A glutamine at the head of the conserved cystatin hairpin motif marks this binding site, on a cystatin domain-containing protein from the mayfly Cloeon dipterum. Around it lie strands and loops that mix nonpolar side chains with charged ones.

Target sequence: MSRVVCGGAAPARDASDEVQNVCDQVKPRVEQILGASLTQYRALKYRPQTVAGINYFVKVDTGNGNFLHLRIYKNLKGEVELSGLQEGKTELEEIEYFERHLNFD

Starting design, an 87-residue helical minibinder: DEEEFIREVKEKFEEAFEDFEERVRDIESADEAYELFNEFLLEFLKENGIDEKLLEMIEEGDEGYDVARYLANYFQRKFDRFMRELR

This is the structural model for those sequences.
Amino acid sequence: MSRVVCGGAAPARDASDEVQNVCDQVKPRVEQILGASLTQYRALKYRPQTVAGINYFVKVDTGNGNFLHLRIYKNLKGEVELSGLQEGKTELEEIEYFERHLNFD
Amino acid sequence: DEEEFIREVKEKFEEAFEDFEERVRDIESADEAYELFNEFLLEFLKENGIDEKLLEMIEEGDEGYDVARYLANYFQRKFDRFMRELR
């Protein structure tokens, strides 16, 4: 039986315009990896992770019941890069941290 | 020089991390642990001037980017391990 989260911490935060902007900056790379253009691309929820810079873990609604989870690194100068992509996510799957995927990049 | 900086940061982090782990040893909520680790690392980077030094190195050239990325990956691996050991 899964335990209810103690301590009252919220699971993930609502994405802000700032988070959408970060996602927009990596959209060309996301489309390149997927091999498709995304007409809908709306950040819903996210979790920040402090590193030397910030990792963003973002749930993105791409329409038609399709969701992505993105991992995006924003360095100390504010420059962003996509560092992970999970496809085939469902609406009910919560955004969580995930390890950097082994890409050739 | 860069290698020495990285080594020094890692050594300071390991010491601070031991203290952090003791402070939070009874935490059972993964979400709470996640937030506490974020707070801990933010404080660590600021208290040791690591943010400032990394920004300075990045302004100096591409090698600064390599150092910053290395340390970001290092901290991310520590975070992942910390979260795994809770469960």
């Amino acid at each position: 039986m899964s335990r209810v989260v103690c301590g009252g911490a919220a699971p993930a935060r609502d994405a802000s315009d700032e988070v959408q902007n970060v996602c927009d900056q990596v959209k060309p790379r996301v489309e390149q990896i997927l091999g498709a253009s995304l007409t809908q691309y709306r950040a819903l929820k996210y979790r920040p992770q402090t590193v030397a810079g910030i990792n963003y873990f973002v749930k993105v609604d791409t329409g038609n019941g399709n969701f992505l989870h993105l991992r995006i690194y924003k360095n100390l100068k504010g420059e962003v890069e996509l560092s992970g992509l999970q496809e085939g996510k469902t609406e009910l799957e919560e955004i969580e941290y995930f390890e950097r995927h082994l890409n050739f990049d | 020089d860069e290698e020495e900086f990285i080594r020094e940061v890692k050594e300071k982090f390991e010491e601070a991390f031991e203290d952090f782990e003791e402070r939070v040893r009874d935490i059972e909520s993964a979400d709470e642990a996640y937030e506490l680790f974020n707070e801990f690392l933010l404080e660590f980077l600021k208290e040791n001037g690591i943010d400032e030094k990394l920004l300075e190195m990045i302004e100096e050239g591409d090698e600064g980017y390599d150092v910053a990325r290395y340390l970001a990956n290092y901290f991310q691996r520590k975070f992942d391990r910390f979260m795994r050991e809770l469960r």

The binder's helix 2 runs along the target strand bearing that glutamine, Gln49. Helix 3 meets the target loop at Leu76 and Lys77, while helix 4 faces target Val51, Arg71, Tyr73 and Arg100. All structures and outcomes here are computed predictions, and none has been measured in an assay. Each variant makes one replacement in the baseline, the best design so far.

## Variant 1: D80S

Binder Asp80, on helix 4, only grazes target Gln49 and Tyr97. Replacing it with serine is predicted to be damaging, and the starting design remains the baseline. The variant cannot be placed reliably on the target, and the faint original contacts do not explain why.

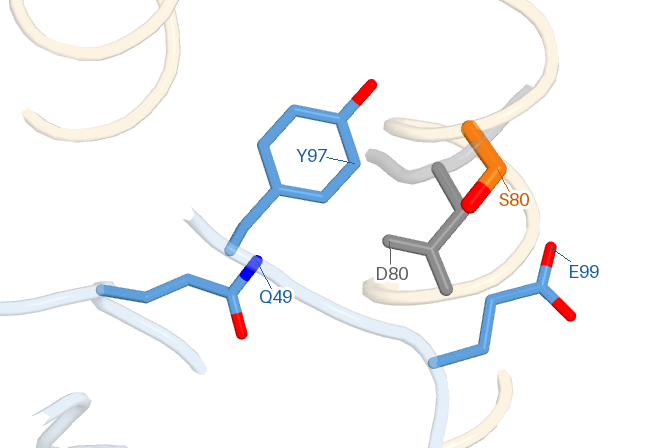
D80S overlaid on the earlier design's pose, with the old side chain in gray, the new one in orange and target Gln49, Tyr97 and Glu99 in blue. Here and below, any dashes link polar atoms that lie close in one sampled model; the text goes by what most predictions agree on, which may be fewer bonds.

## Variant 2: Q76D

Binder Gln76, on helix 4, forms a hydrogen bond to target Arg71. With aspartate in its place, the design is expected to be a much stronger binder and becomes the baseline. Asp76 makes a salt bridge with Arg71 and hydrogen bonds to target Gln49 and Tyr97. The gain probably arises because one compact carboxylate both complements the arginine's charge and accepts bonds from two neighboring donors.

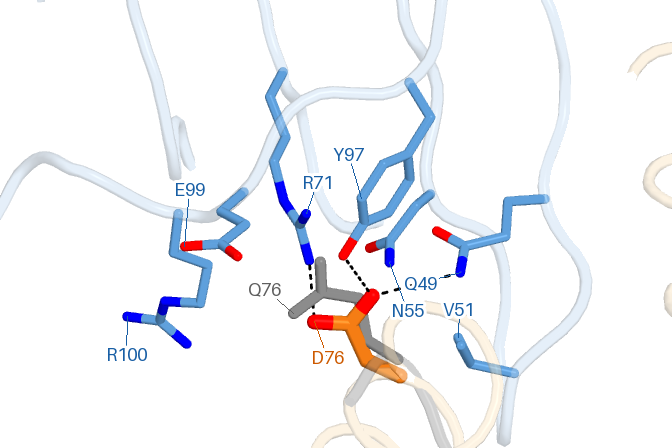
Q76D among target Gln49, Arg71, Tyr97 and their neighbors.

## Variant 3: N73D

One helical turn away, binder Asn73 now makes only marginal contact with target Arg100. Changing it to aspartate is predicted to be advantageous, and N73D is carried forward with Q76D. The new side chain forms a salt bridge with Arg100. Because asparagine and aspartate have nearly the same shape, charge is the likely source of the benefit.

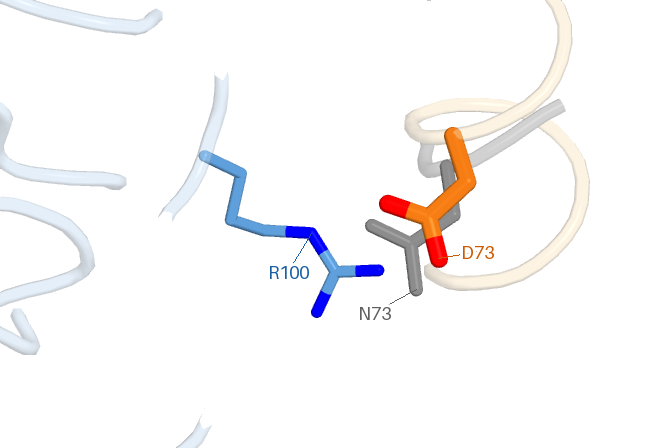
N73D beside target Arg100.

## Variant 4: Y34F

Binder Tyr34, on helix 2, rests against target Arg47 and Pro48 and donates a hydrogen bond to the proline's backbone. Removing its hydroxyl with Y34F is predicted to be severely damaging, so tyrosine stays. The phenylalanine keeps Arg47 but leaves Pro48 for target Phe57 and Tyr97. Other contacts rearrange too, with binder Asp51 and Leu55 both losing target Leu76. The hydroxyl may help hold the ring, and the binder with it, in position.

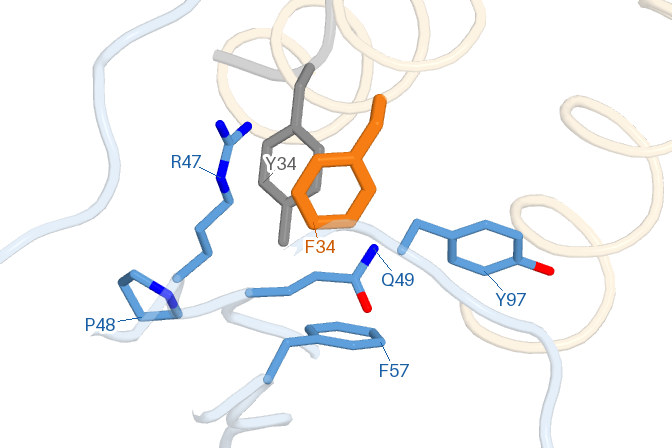
Y34F with target Arg47, Pro48, Phe57 and Tyr97.

## Variant 5: N38I

Binder Asn38, also on helix 2, lies against target Gln49 and hydrogen-bonds to the backbone of target Pro48 and Thr50. The isoleucine variant is expected to be a far weaker binder and is discarded. No dependable bound structure emerges. An amide can both donate and accept hydrogen bonds along a strand edge, whereas isoleucine would presumably cover those backbone groups without satisfying them.

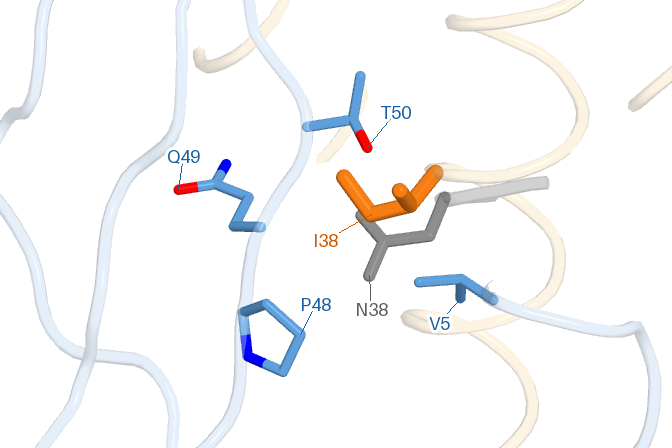
N38I overlaid on the earlier design's pose, near target Pro48, Gln49 and Thr50.

## Variant 6: L55Y

On helix 3, binder Leu55 makes a nonpolar contact with target Leu76. A tyrosine here is predicted to be highly damaging, and the baseline is unchanged. The ring scarcely reaches Leu76, and binder Asp51 loses its own contact with that residue. A large, rigid side chain seems to fit this loop less well than leucine does.

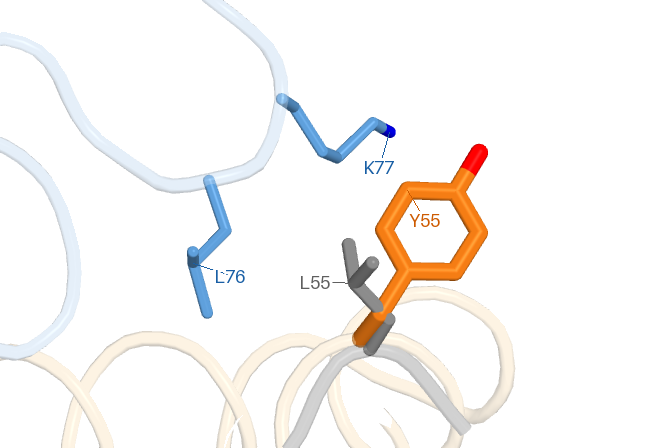
L55Y next to target Leu76 and Lys77.

## Variant 7: L41A

Binder Leu41, on helix 2, sits against target Thr50. Trimming it to alanine is predicted to be tolerated, with no clear change, so the baseline keeps leucine. Alanine still touches Thr50, which suggests that the outer atoms of the leucine add little.

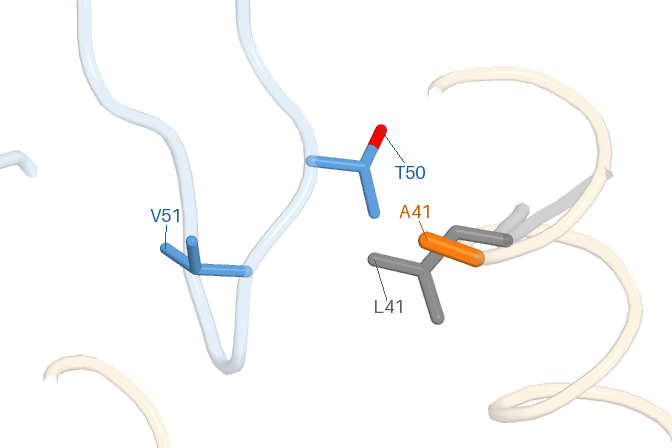
L41A alongside target Thr50 and Val51.

## Variant 8: Y65W

Binder Tyr65, on helix 4, brushes target Asn75, Lys77 and Glu79. Enlarging it to tryptophan is expected to give a weaker binder, and the replacement is dropped. The indole settles against target Tyr73 and Asn75, and helix 2 gains contacts, but binder Ala72 parts from target Ala52. Making room for the ring may shift the binder unfavorably, so added contacts need not mean a better fit.

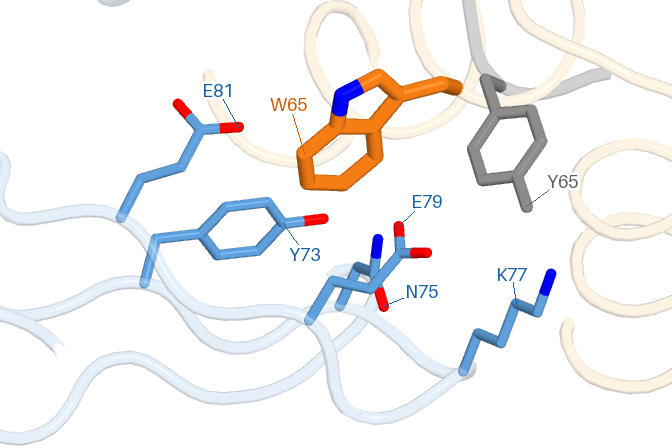
Y65W near target Tyr73, Asn75, Lys77 and Glu79.

## Variant 9: D76E

Binder Asp76 links target Gln49, Arg71 and Tyr97. Glutamate preserves its charge while adding a methylene group. This replacement is predicted to be damaging, and aspartate is retained. Glu76 still bonds to Arg71 and Tyr97, but the hydrogen bond to Gln49 disappears, and binder Leu42, Ala72 and Phe79 lose some packing. The site appears to select for side-chain length as well as charge.

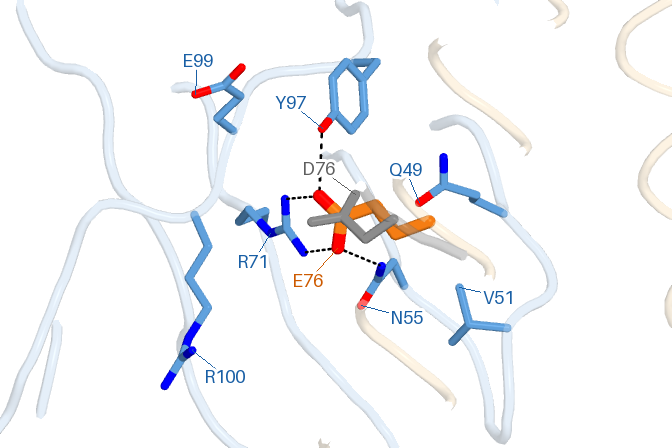
D76E surrounded by target residues including Gln49, Arg71 and Tyr97.

## Variant 10: D31A

Binder Asp31, early in helix 2, forms a salt bridge with target Arg47. With alanine here, the design is expected to be a much weaker binder and is set aside. Its placement on the target is uncertain. Alanine cannot pair with the arginine, and losing that pairing plausibly loosens this end of the helix.

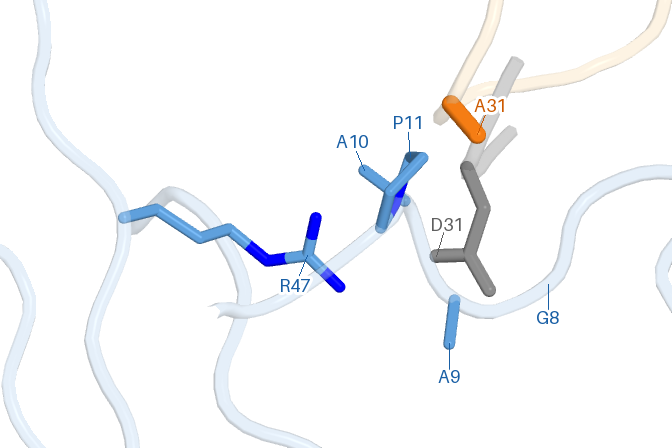
D31A with target Arg47 and the stretch from Gly8 to Pro11.

## Variant 11: Y34D

Binder Tyr34 lays its ring against target Arg47 and Pro48 while bonding to the Pro48 backbone. Y34D puts a negative charge near that arginine. The change is predicted to be severely damaging and is not kept. No reliable complex is obtained, but aspartate lacks the ring and is probably too short to span the same gap. An opposite charge nearby seems to be no substitute.

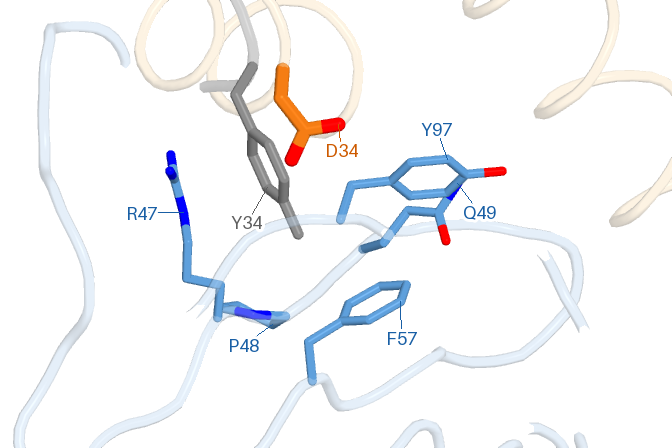
Y34D overlaid on the earlier design's pose, beside target Arg47, Pro48 and Gln49.

## Variant 12: I58R

Binder Ile58, on helix 3, leans on target Lys77. The arginine variant is expected to be a far weaker binder, leaving the baseline as it is. With no trustworthy bound arrangement, its contacts are unknown. A likely explanation is that arginine gives up compact nonpolar packing and brings a positive charge close to the lysine's own.

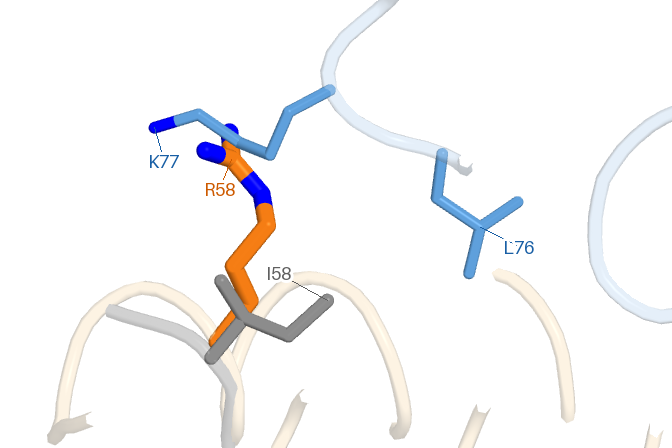
I58R overlaid on the earlier design's pose, near target Leu76 and Lys77.

## Variant 13: A68E

Binder Ala68, on helix 4, has only glancing contact with target Ala52 and Tyr73. Extending it to glutamate is predicted to be advantageous, and A68E joins Q76D and N73D in the baseline. Glu68 lies against target Asn75 and Leu76 and hydrogen-bonds to the Leu76 backbone. Its reach probably lets helix 4 fasten onto the same loop that helix 3 touches.

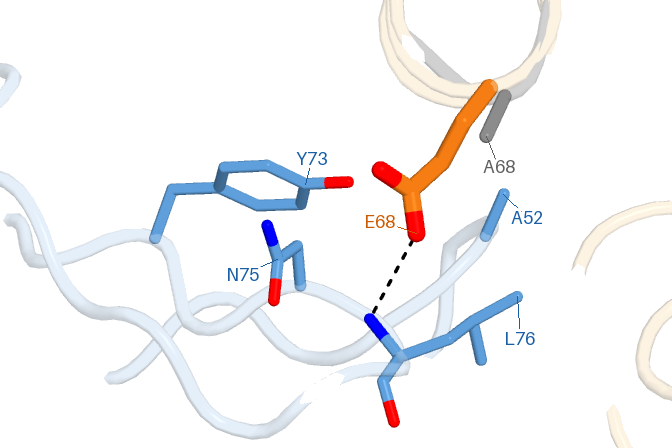
A68E with target Ala52, Tyr73, Asn75 and Leu76.

## Variant 14: A30I

Binder Ala30, on helix 2, has no consistent contact with the target. Isoleucine is predicted to be tolerated, but brings no clear gain and is not adopted. It likewise finds no lasting partner, as would be expected of a position outside the interface.

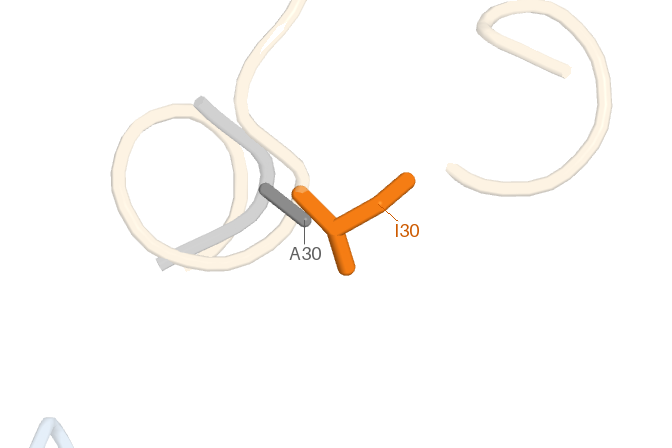
A30I, with no target residue close enough to be drawn.

## Variant 15: Y34F

In the baseline that now includes Glu68, binder Tyr34 still contacts target Arg47 and Pro48 and bonds to the Pro48 backbone. Y34F in this setting is predicted to be damaging, though by a smaller margin than before, and tyrosine remains. This time the ring stays against Arg47 and Pro48 and also touches target Gln49. Since the packing survives, the missing hydrogen bond is the most likely cost.

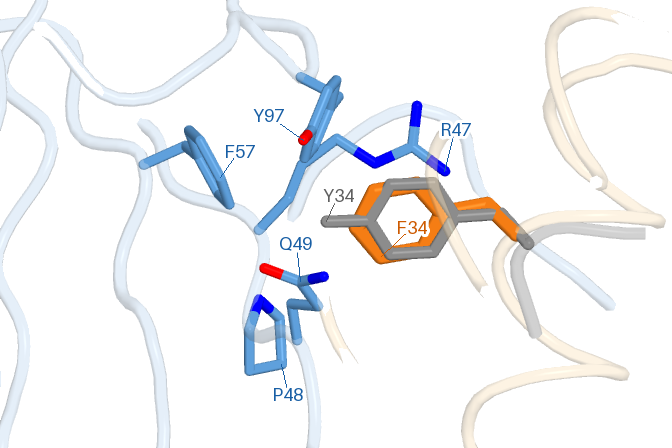
Y34F near target Arg47, Pro48 and Gln49.

## Variant 16: D80S

Binder Asp80 now rests on target Tyr97, close to the like charge of target Glu99. In this baseline D80S is predicted to be tolerated, making no appreciable difference, and aspartate stays. Serine keeps the Tyr97 contact and hydrogen-bonds to Glu99, while binder Glu35 gains a salt bridge with target Arg47. The contrast with variant 1 suggests that a better anchored helix 4 depends less on this position.

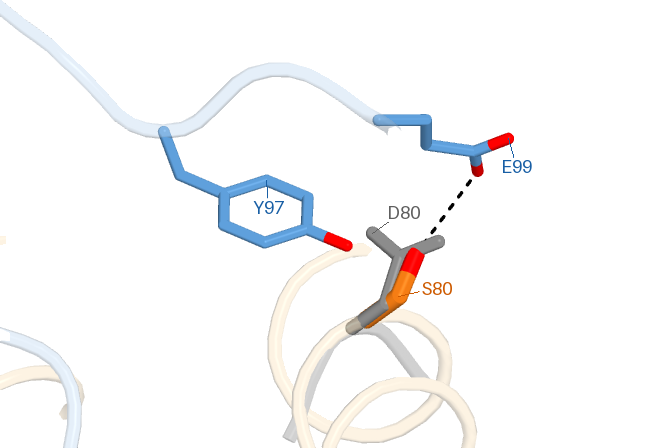
D80S beside target Tyr97 and Glu99.

The best design overall carries A68E, N73D and Q76D, and is expected to be a much stronger binder than the starting design.

Final sequence: DEEEFIREVKEKFEEAFEDFEERVRDIESADEAYELFNEFLLEFLKENGIDEKLLEMIEEGDEGYDVERYLADYFDRKFDRFMRELR

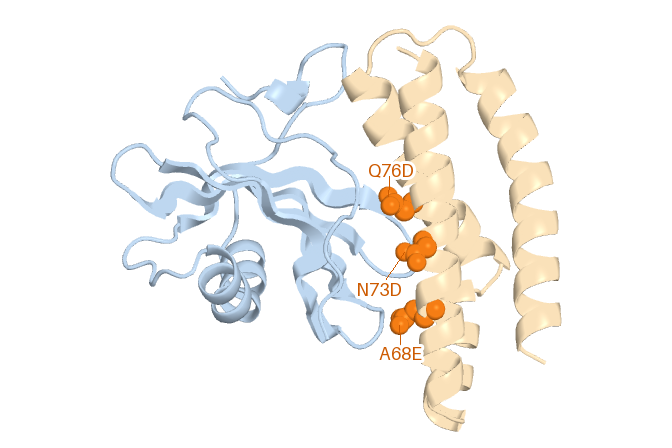
The whole final complex, with the target in pale blue, the binder in pale orange and the side chains that differ from the start as orange spheres.

Against this target, the predictions favor well-placed carboxylates on binder helix 4. The largest gain comes at position 76, where aspartate joins target Gln49, Arg71 and Tyr97 and outperforms both glutamine and glutamate. Aspartate at binder position 73 pairs with target Arg100, and glutamate at 68 reaches the backbone of target Leu76.

On binder helix 2, they favor Asp31 opposite target Arg47, together with Tyr34 and Asn38, whose hydroxyl and amide bond to the target's strand backbone. On helix 3, they favor the aliphatic Leu55 and Ile58 against target Leu76 and Lys77. Binder positions 30 and 41 accept the replacements tried, as does 80 once the three new carboxylates are present.

The predictions argue against removing the charge at binder position 31 or the backbone hydrogen bonds at 34 and 38. They also disfavor a longer acid at 76, tyrosine at 55, tryptophan at 65, and arginine at 58 beside the target's lysine.